Engineer: What surface does this minibinder cover on the bacterial ribonuclease VapC?

The target sequence is: MFVLDTNVISETFKPRPDAGVATWMDSSLATRSYVTAMTKAELLVGLANMPDGKRKAALGSVIGAFFTTWLKTPVLAFGDREAEAYAEIVSKRRFLGRPIREFDAQIASVARSRGFAVVTRNVADFSDCGINIVNPWEGA

The starting binder is: VKTAEEIKKQFRKVQRDFFRAIFGDDAGYDVFNLKSWLDVDEDSAHFKRAVRTFEANVRGVDRSLAELERAQ

Backbone model:
């Protein structure tokens, strides 16, 4: 099971996405993939920042269809069960002198509490979080 | 009946074709960057056709999903 980072999803929105990302997203692994509520919120902020009008409505329709038609899996919450993993991840990264961003720590804690891997371009952002990391740009 | 993998590929083609219709084949733009949208004429016949085509093709994907669900 996999958690998709925002950069993987946004890559699939490009007219010519990276071949490794496209291959990964067309594979059976993509049928076992999830998105966190934090990543969904990030996509929706991008939409909310658009001026009102038909362009905003069109992007909203594409984002909506991605979740309701392509993804189909439940959006994963950051909740009480993630709190211990979050504290361990943030504390360890601070101890190592490589502080993790709060947003990435939340994604990593959701993945870790479920035993899921994170799919991302930014492998270093999720290092030492007690999770497996897949970079479809390099391993596709 | 299409497999789940084939349906995911079908959707990705629908999405990619939509953005190519709106932005052209220029690989230098970002759908989530407001700057990419500034030159898109939302009142053009071309934009309106691209939106209608996207919506129709998403309904096609939804039909493929429904067929798969009934076959399982």
């Amino acid at each position: 099971m996999f958690v998709l980072d925002t950069n993987v999803i946004s890559e699939t929105f490009k007219p010519r996405p990276d071949a490794g990302v496209a291959t990964w997203m067309d594979s059976s692994l993509a049928t076992r993939s999830y998105v966190t509520a934090m990543t969904k919120a990030e996509l929706l902020v991008g939409l909310a920042n658009m001026p009102d009008g038909k362009r905003k409505a069109a992007l909203g329709s594409v984002i909506g269809a991605f979740f309701t038609t392509w993804l189909k899996t439940p959006v994963l919450a950051f909740g009480d069960r993630e709190a211990e993993a979050y504290a361990e991840i943030v504390s360890k990264r601070r101890f190592l002198g490589r502080p993790i961003r709060e947003f990435d720590a939340q994604i990593a804690s959701v993945a870790r509490s479920r035993g899921f891997a994170v799919v991302t371009r930014n492998v270093a952002d999720f290092s030492d979080c007690g999770i497996n990391i897949v970079n479809p740009w390099e391993g596709a | 009946v299409k497999t789940a993998e084939e349906i995911k590929k079908q959707f990705r083609k629908v999405q990619r074709d939509f953005f190519r219709a709106i932005f052209g084949d220029d690989a230098g733009y970002d759908v989530f960057n407001l700057k990419s949208w500034l030159d898109v004429d939302e009142d053009s016949a071309h934009f309106k056709r691209a939106v209608r085509t996207f919506e129709a093709n998403v309904r096609g994907v939804d039909r493929s999903l429904a067929e798969l669900e009934r076959a399982q």

Analyst: It covers a largely helical face, with a hydrophobic patch around target F13, V62, F66 and W70, flanked by acidic D26 and basic K54 and R55. Three binder helices and their connecting loops lie against it. All structures and binding effects here are computed estimates, untested by experiment.

Engineer: With the starting binder as the baseline, what comes of E to N at position 5 and D to Q at position 25?

Analyst: Predicted binding is about unchanged, so the baseline stays. Binder N5 keeps the hydrogen bond to the backbone of target S28 but loses contact with S27. Binder Q25, like the aspartate before it, hydrogen-bonds to target R16.

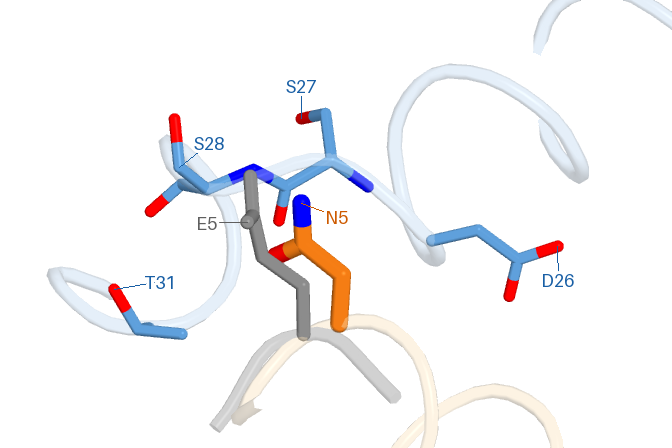
E to N at position 5, with the old side chain gray, the new one orange, and target S27 and S28 blue. In every panel, a dashed line is a polar contact in that particular model; some don't hold up in repeat predictions, and the text doesn't count them.

Engineer: And K to E at position 8 with Q to S at position 15?

Analyst: A large predicted loss. Binder E8 still meets target W70 but leaves A30 and T31. The short binder S15 keeps target F13 while losing V62 and the hydrogen bond to the T12 backbone. Either edit could be responsible.

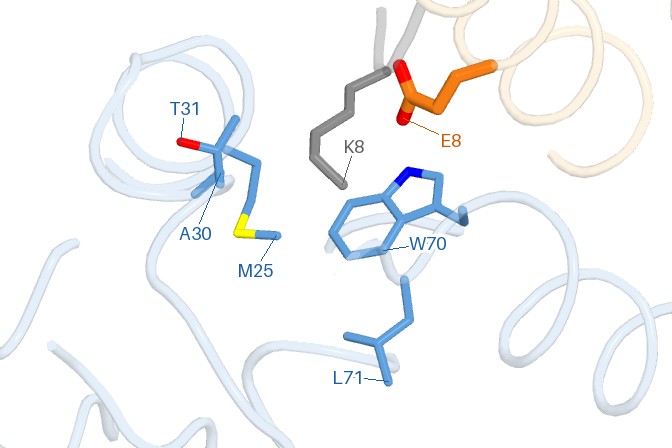
K to E at position 8, with target A30, T31 and W70.

Engineer: What about L to Q at position 38 and E to Y at position 42?

Analyst: The modelled interface deteriorates sharply, and the binder cannot be placed reliably. In the baseline, binder L38 only grazes target R55, whereas E42 forms a salt bridge with it and hydrogen-bonds to the target backbone at K54 and R55. Losing that acid is the likelier cause.

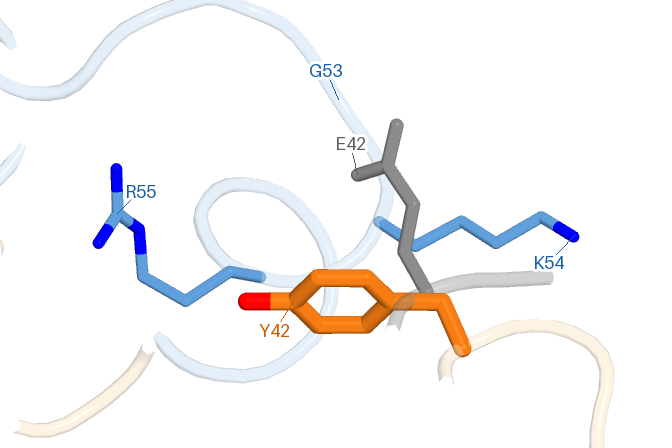
E to Y at position 42, with target G53, K54 and R55.

Engineer: How does L to V at position 34 fare with F to H at position 54?

Analyst: Predicted affinity decreases greatly. Binder V34 retains target M50 and trades N49 for G46. Binder F54 rests against target S61 and V62, but the more polar histidine finds no stable partner, which may account for much of the loss.

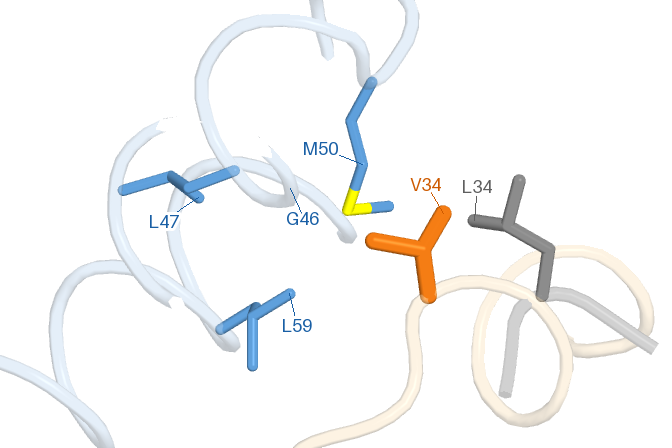
L to V at position 34 near target G46 and M50, with the old binder superimposed on the new pose.

Engineer: What follows from R to F at position 16 and V to Y at position 61?

Analyst: Predicted binding is greatly reduced. The new rings keep the old partners, target P15 and T69 respectively. Elsewhere, binder E5 and R20 lose hydrogen bonds and V58 leaves target A65, so the rings may disturb the wider fit.

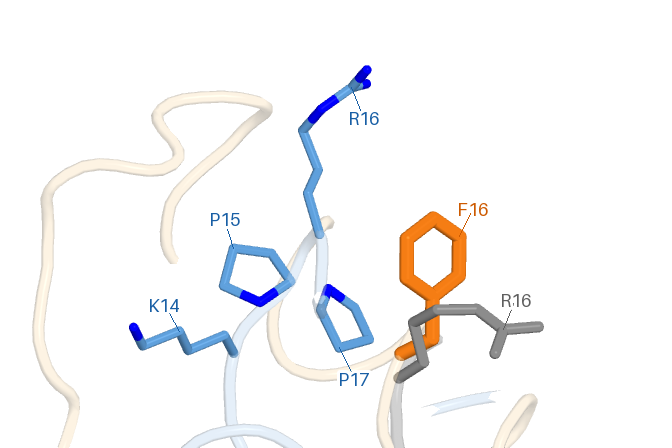
R to F at binder position 16, with target K14 through P17.

Engineer: And F to R at position 11 alone?

Analyst: That is predicted to diminish binding severely. Binder F11 sits among target A65, F66, T69 and W70, and arginine keeps only W70. A charged group appears poorly suited to this largely hydrophobic pocket.

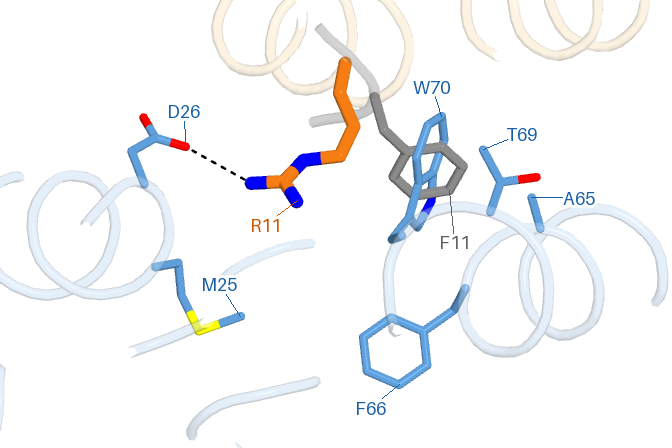
F to R at position 11, with target A65, F66, T69 and W70.

Engineer: What does F to Y at position 19 do?

Analyst: Predicted affinity decreases. The ring still touches target F13 and V62, but binder Q15 loses target V62, and binder R20 loses its hydrogen bond to target P15. The added hydroxyl may be awkward against this nonpolar surface.

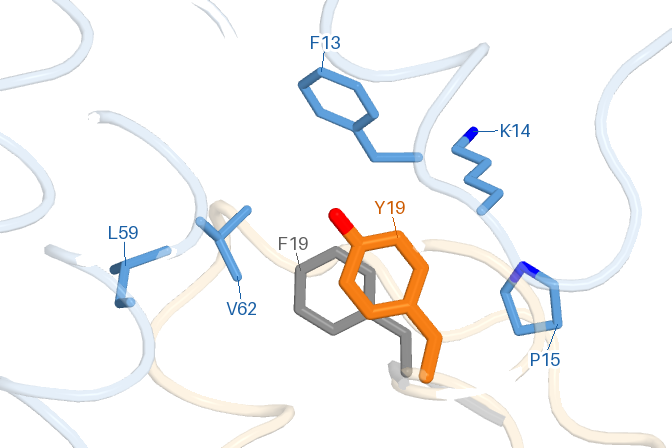
F to Y at position 19, with target F13, P15 and V62.

Engineer: How about E to H at position 5 with R to F at position 20?

Analyst: There is little predicted change. Binder H5 and F20 stay against target S28 and P15 respectively, without the former hydrogen bonds to their backbones. Those bonds seem dispensable here.

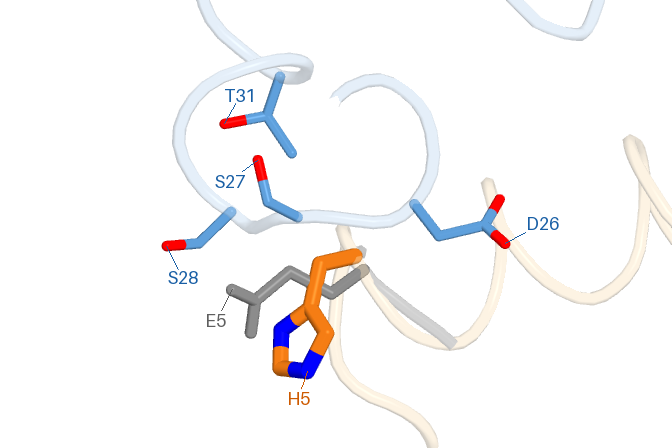
E to H at position 5, with target S27 and S28.

Engineer: And F to P at position 11 with R to M at position 16?

Analyst: The predicted loss is large, and no dependable bound arrangement emerges. Proline removes the ring that fills the pocket by target F66 and may distort the first helix. The effect of replacing binder R16, which touches target P15, cannot be separated out.

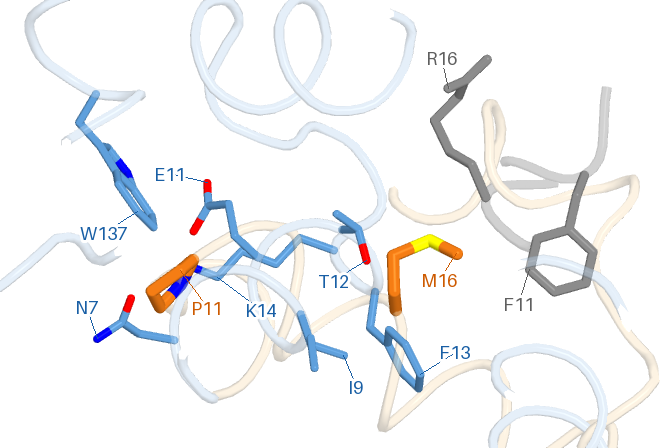
F to P at position 11 and R to M at position 16, overlaid on the earlier design's pose, with target T12, F13 and K14.

Engineer: What happens with E to V at position 5 and L to E at position 38?

Analyst: The modelled interface improves, and both edits enter the baseline. Binder V5 keeps only its packing against target S28, while E38, like the leucine, hardly reaches target R55. An acid near that basic patch might help, but the contacts do not explain the gain.

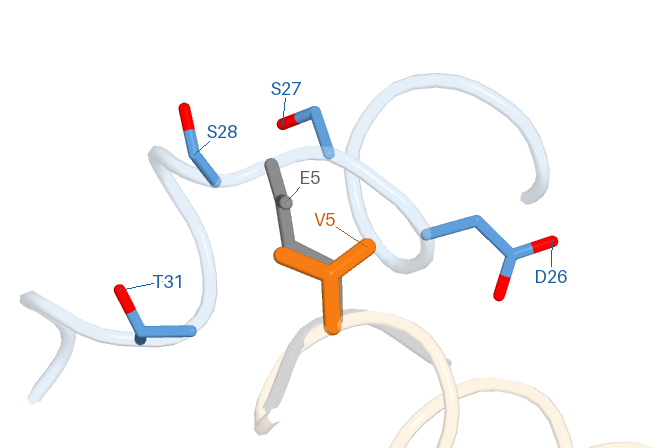
E to V at position 5, with target S27 and S28.

Engineer: What about R to W at position 12 and A to Y at position 27?

Analyst: Predicted affinity holds about level, and neither edit is kept. Binder W12 exchanges a salt bridge with target D26 for packing against T12, M25, F66 and W70. Binder Y27 makes fuller contact with target R16. The added packing may offset the lost polar interactions.

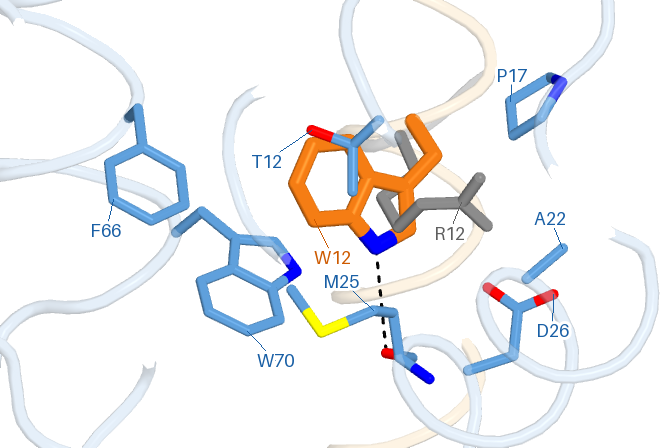
R to W at position 12, with target M25, D26, F66 and W70.

Engineer: And A to E at position 4 with K to R at position 9?

Analyst: Predicted binding is essentially unchanged, so the baseline stands. Binder E4 settles against target T31, and binder R9 adds a hydrogen bond to the backbone of target D26. Binder Q15 and D25 lose hydrogen bonds, perhaps cancelling any benefit.

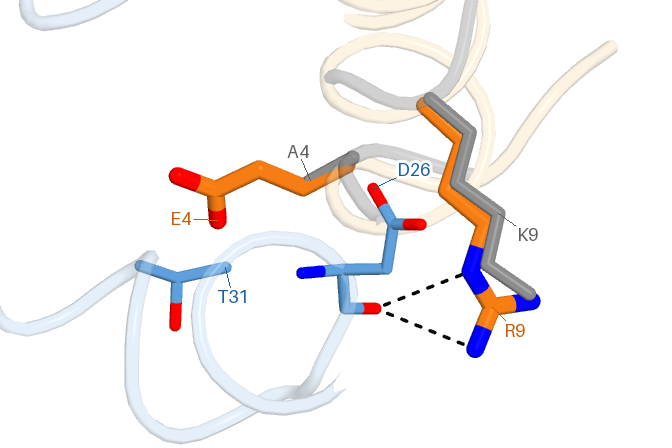
A to E at position 4 and K to R at position 9, with target D26 and T31.

Engineer: How does the round with F to M at position 19 and F to E at position 47 go?

Analyst: The modelled interface deteriorates greatly. Binder M19 retains target F13 and V62. Binder E47 gains a salt bridge to target K54 but loses the ring's packing against R55, and binder W37 loses its hydrogen bond to that arginine. Charge pairing may be a poor substitute for packing, though the methionine could also contribute.

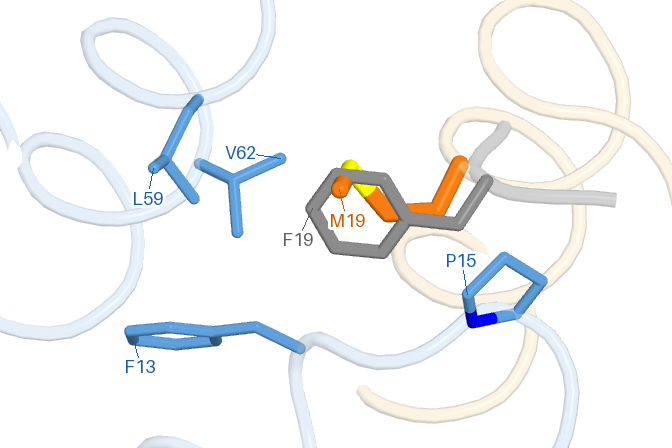
F to M at position 19, with target F13 and V62.

Engineer: What does L to W at position 65 do?

Analyst: It is predicted to boost binding and joins the baseline. On the third helix, binder W65 stays against target K72 and hydrogen-bonds to the backbone of target T69. Leucine's side chain cannot donate such a bond, which plausibly explains the gain.

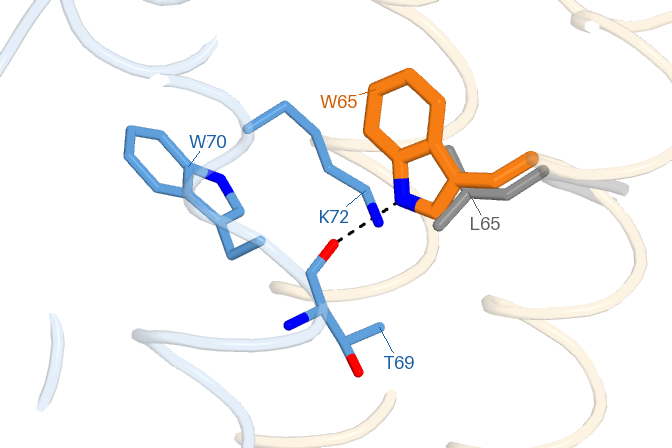
L to W at position 65, with target T69, W70 and K72.

Engineer: And Y to V at position 29 with L to P at position 34?

Analyst: A predicted gain, and both are carried forward. Binder V29 keeps target P15 but loses K14, while binder P34 keeps target M50 but loses P51. Elsewhere, binder F32 gains target S10, and the binder V40 backbone bonds to target R55. The region around the second helix may seat better, though neither edit can be credited alone.

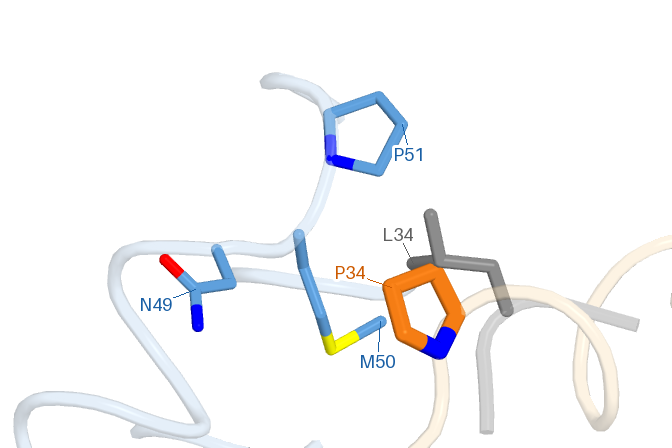
L to P at position 34, with target N49, M50 and P51.

Engineer: What comes of V to A at position 5 and R to E at position 49?

Analyst: Predicted affinity hardly moves, and the baseline is retained. Binder A5 only brushes the area around target S28, suggesting that valine's packing matters little. Binder position 49 has no lasting target contact with either side chain.

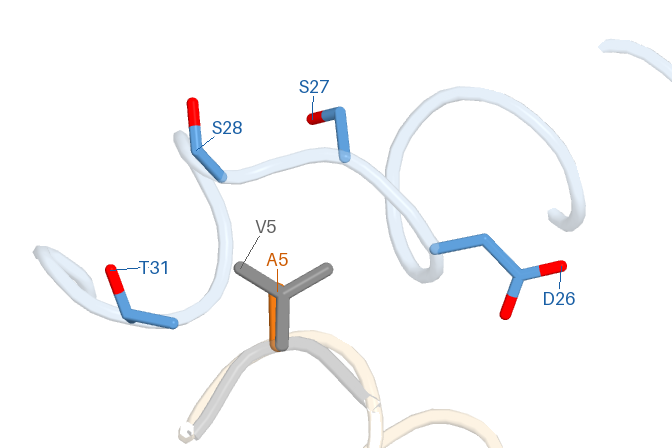
V to A at position 5, with target D26, S27, S28 and T31.

Engineer: How about W to N at position 65?

Analyst: Predicted binding stays about the same, and tryptophan remains in the baseline. Asparagine also bonds to the backbone of target T69 and touches K72, suggesting that a hydrogen-bond donor matters more here than a large ring.

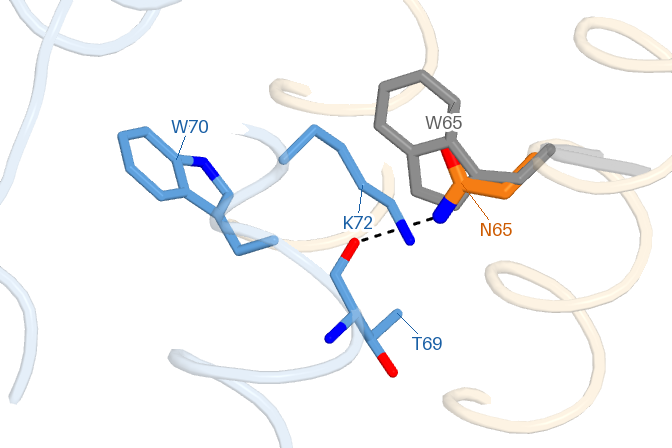
W to N at position 65, with target T69 and K72.

Engineer: And Q to Y at position 15?

Analyst: Predicted binding is reduced. Binder Y15 keeps target F13 and V62, adds A65, and hydrogen-bonds to the backbone at V62 and F66. However, binder R12 leaves target A22 and M25, and binder V31 leaves target F13. The bulky ring may gain its contacts at its neighbours' expense.

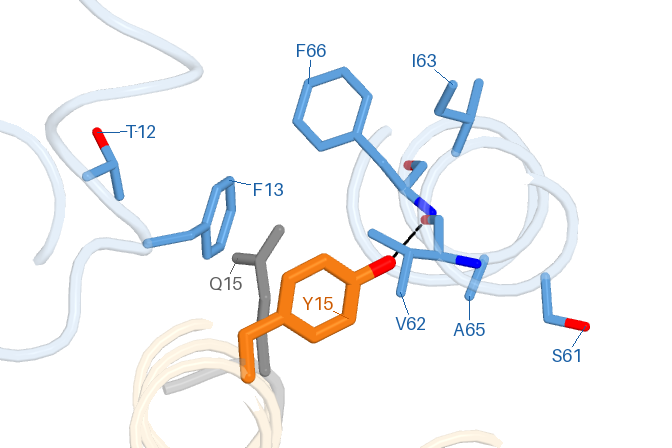
Q to Y at position 15, with target F13, V62, A65 and F66.

Engineer: What about V to H at position 5 with F to E at position 11?

Analyst: Predicted affinity decreases steeply. Binder H5 shifts from target S28 to D26, and binder E11 keeps only target W70 from the pocket. Since histidine at position 5 is tolerated in an earlier pairing, losing the phenylalanine is the probable cause.

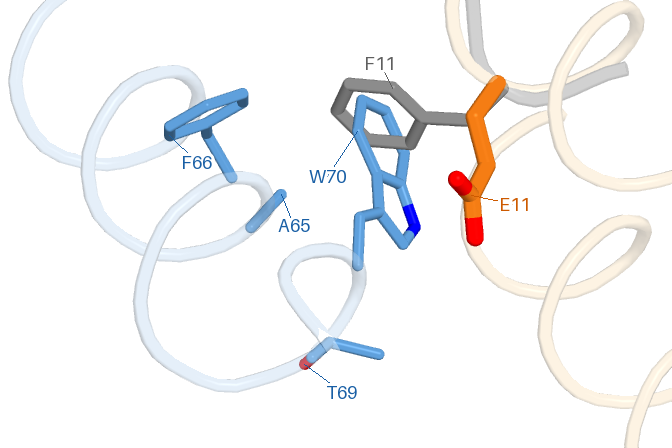
F to E at position 11, with target A65, F66, T69 and W70.

Engineer: Which design comes out best overall?

Analyst: The one carrying binder V5, V29, P34, E38 and W65. It shows a large predicted gain over the start, and its interface is modelled with confidence.

Its sequence is: VKTAVEIKKQFRKVQRDFFRAIFGDDAGVDVFNPKSWEDVDEDSAHFKRAVRTFEANVRGVDRSWAELERAQ

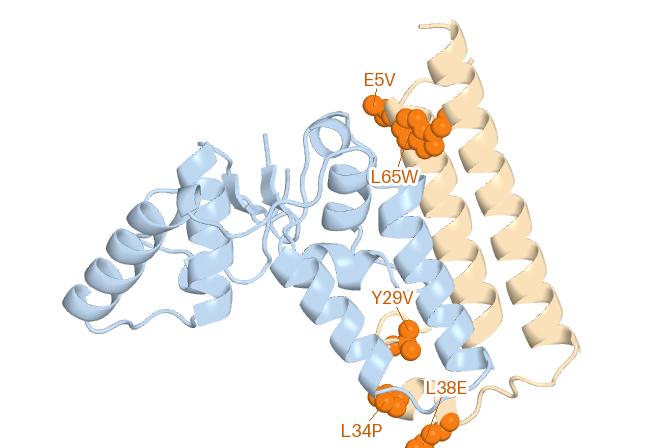
The final complex, with the target pale blue, the binder pale orange, and side chains that differ from the start as orange spheres.

Engineer: What does this target want from a binder?

Analyst: The predictions favor phenylalanine at binder position 11, in the pocket by target F66 and W70, and at position 19, against target F13 and V62. Between them, glutamine suits position 15 better than tyrosine. At position 65, they favor a donor for the backbone of target T69, whether tryptophan or asparagine.

Paired edits give less certain support for keeping binder K8 by target W70, binder F54 by target V62, and both the acidic E42 and aromatic F47 of the binder against target K54 and R55. Binder V29 with P34, and V5 with E38, are favored as pairs. Binder F32 and W37 provide broad hydrophobic packing, though no round varies them, while position 5 accepts varied side chains.

The predictions argue against charge or proline at position 11, a hydroxyl on the ring at 19, and probably polar replacements at 47 and 54 or rings at 16 and 61 together. A new contact is best judged alongside whatever the neighbouring residues lose.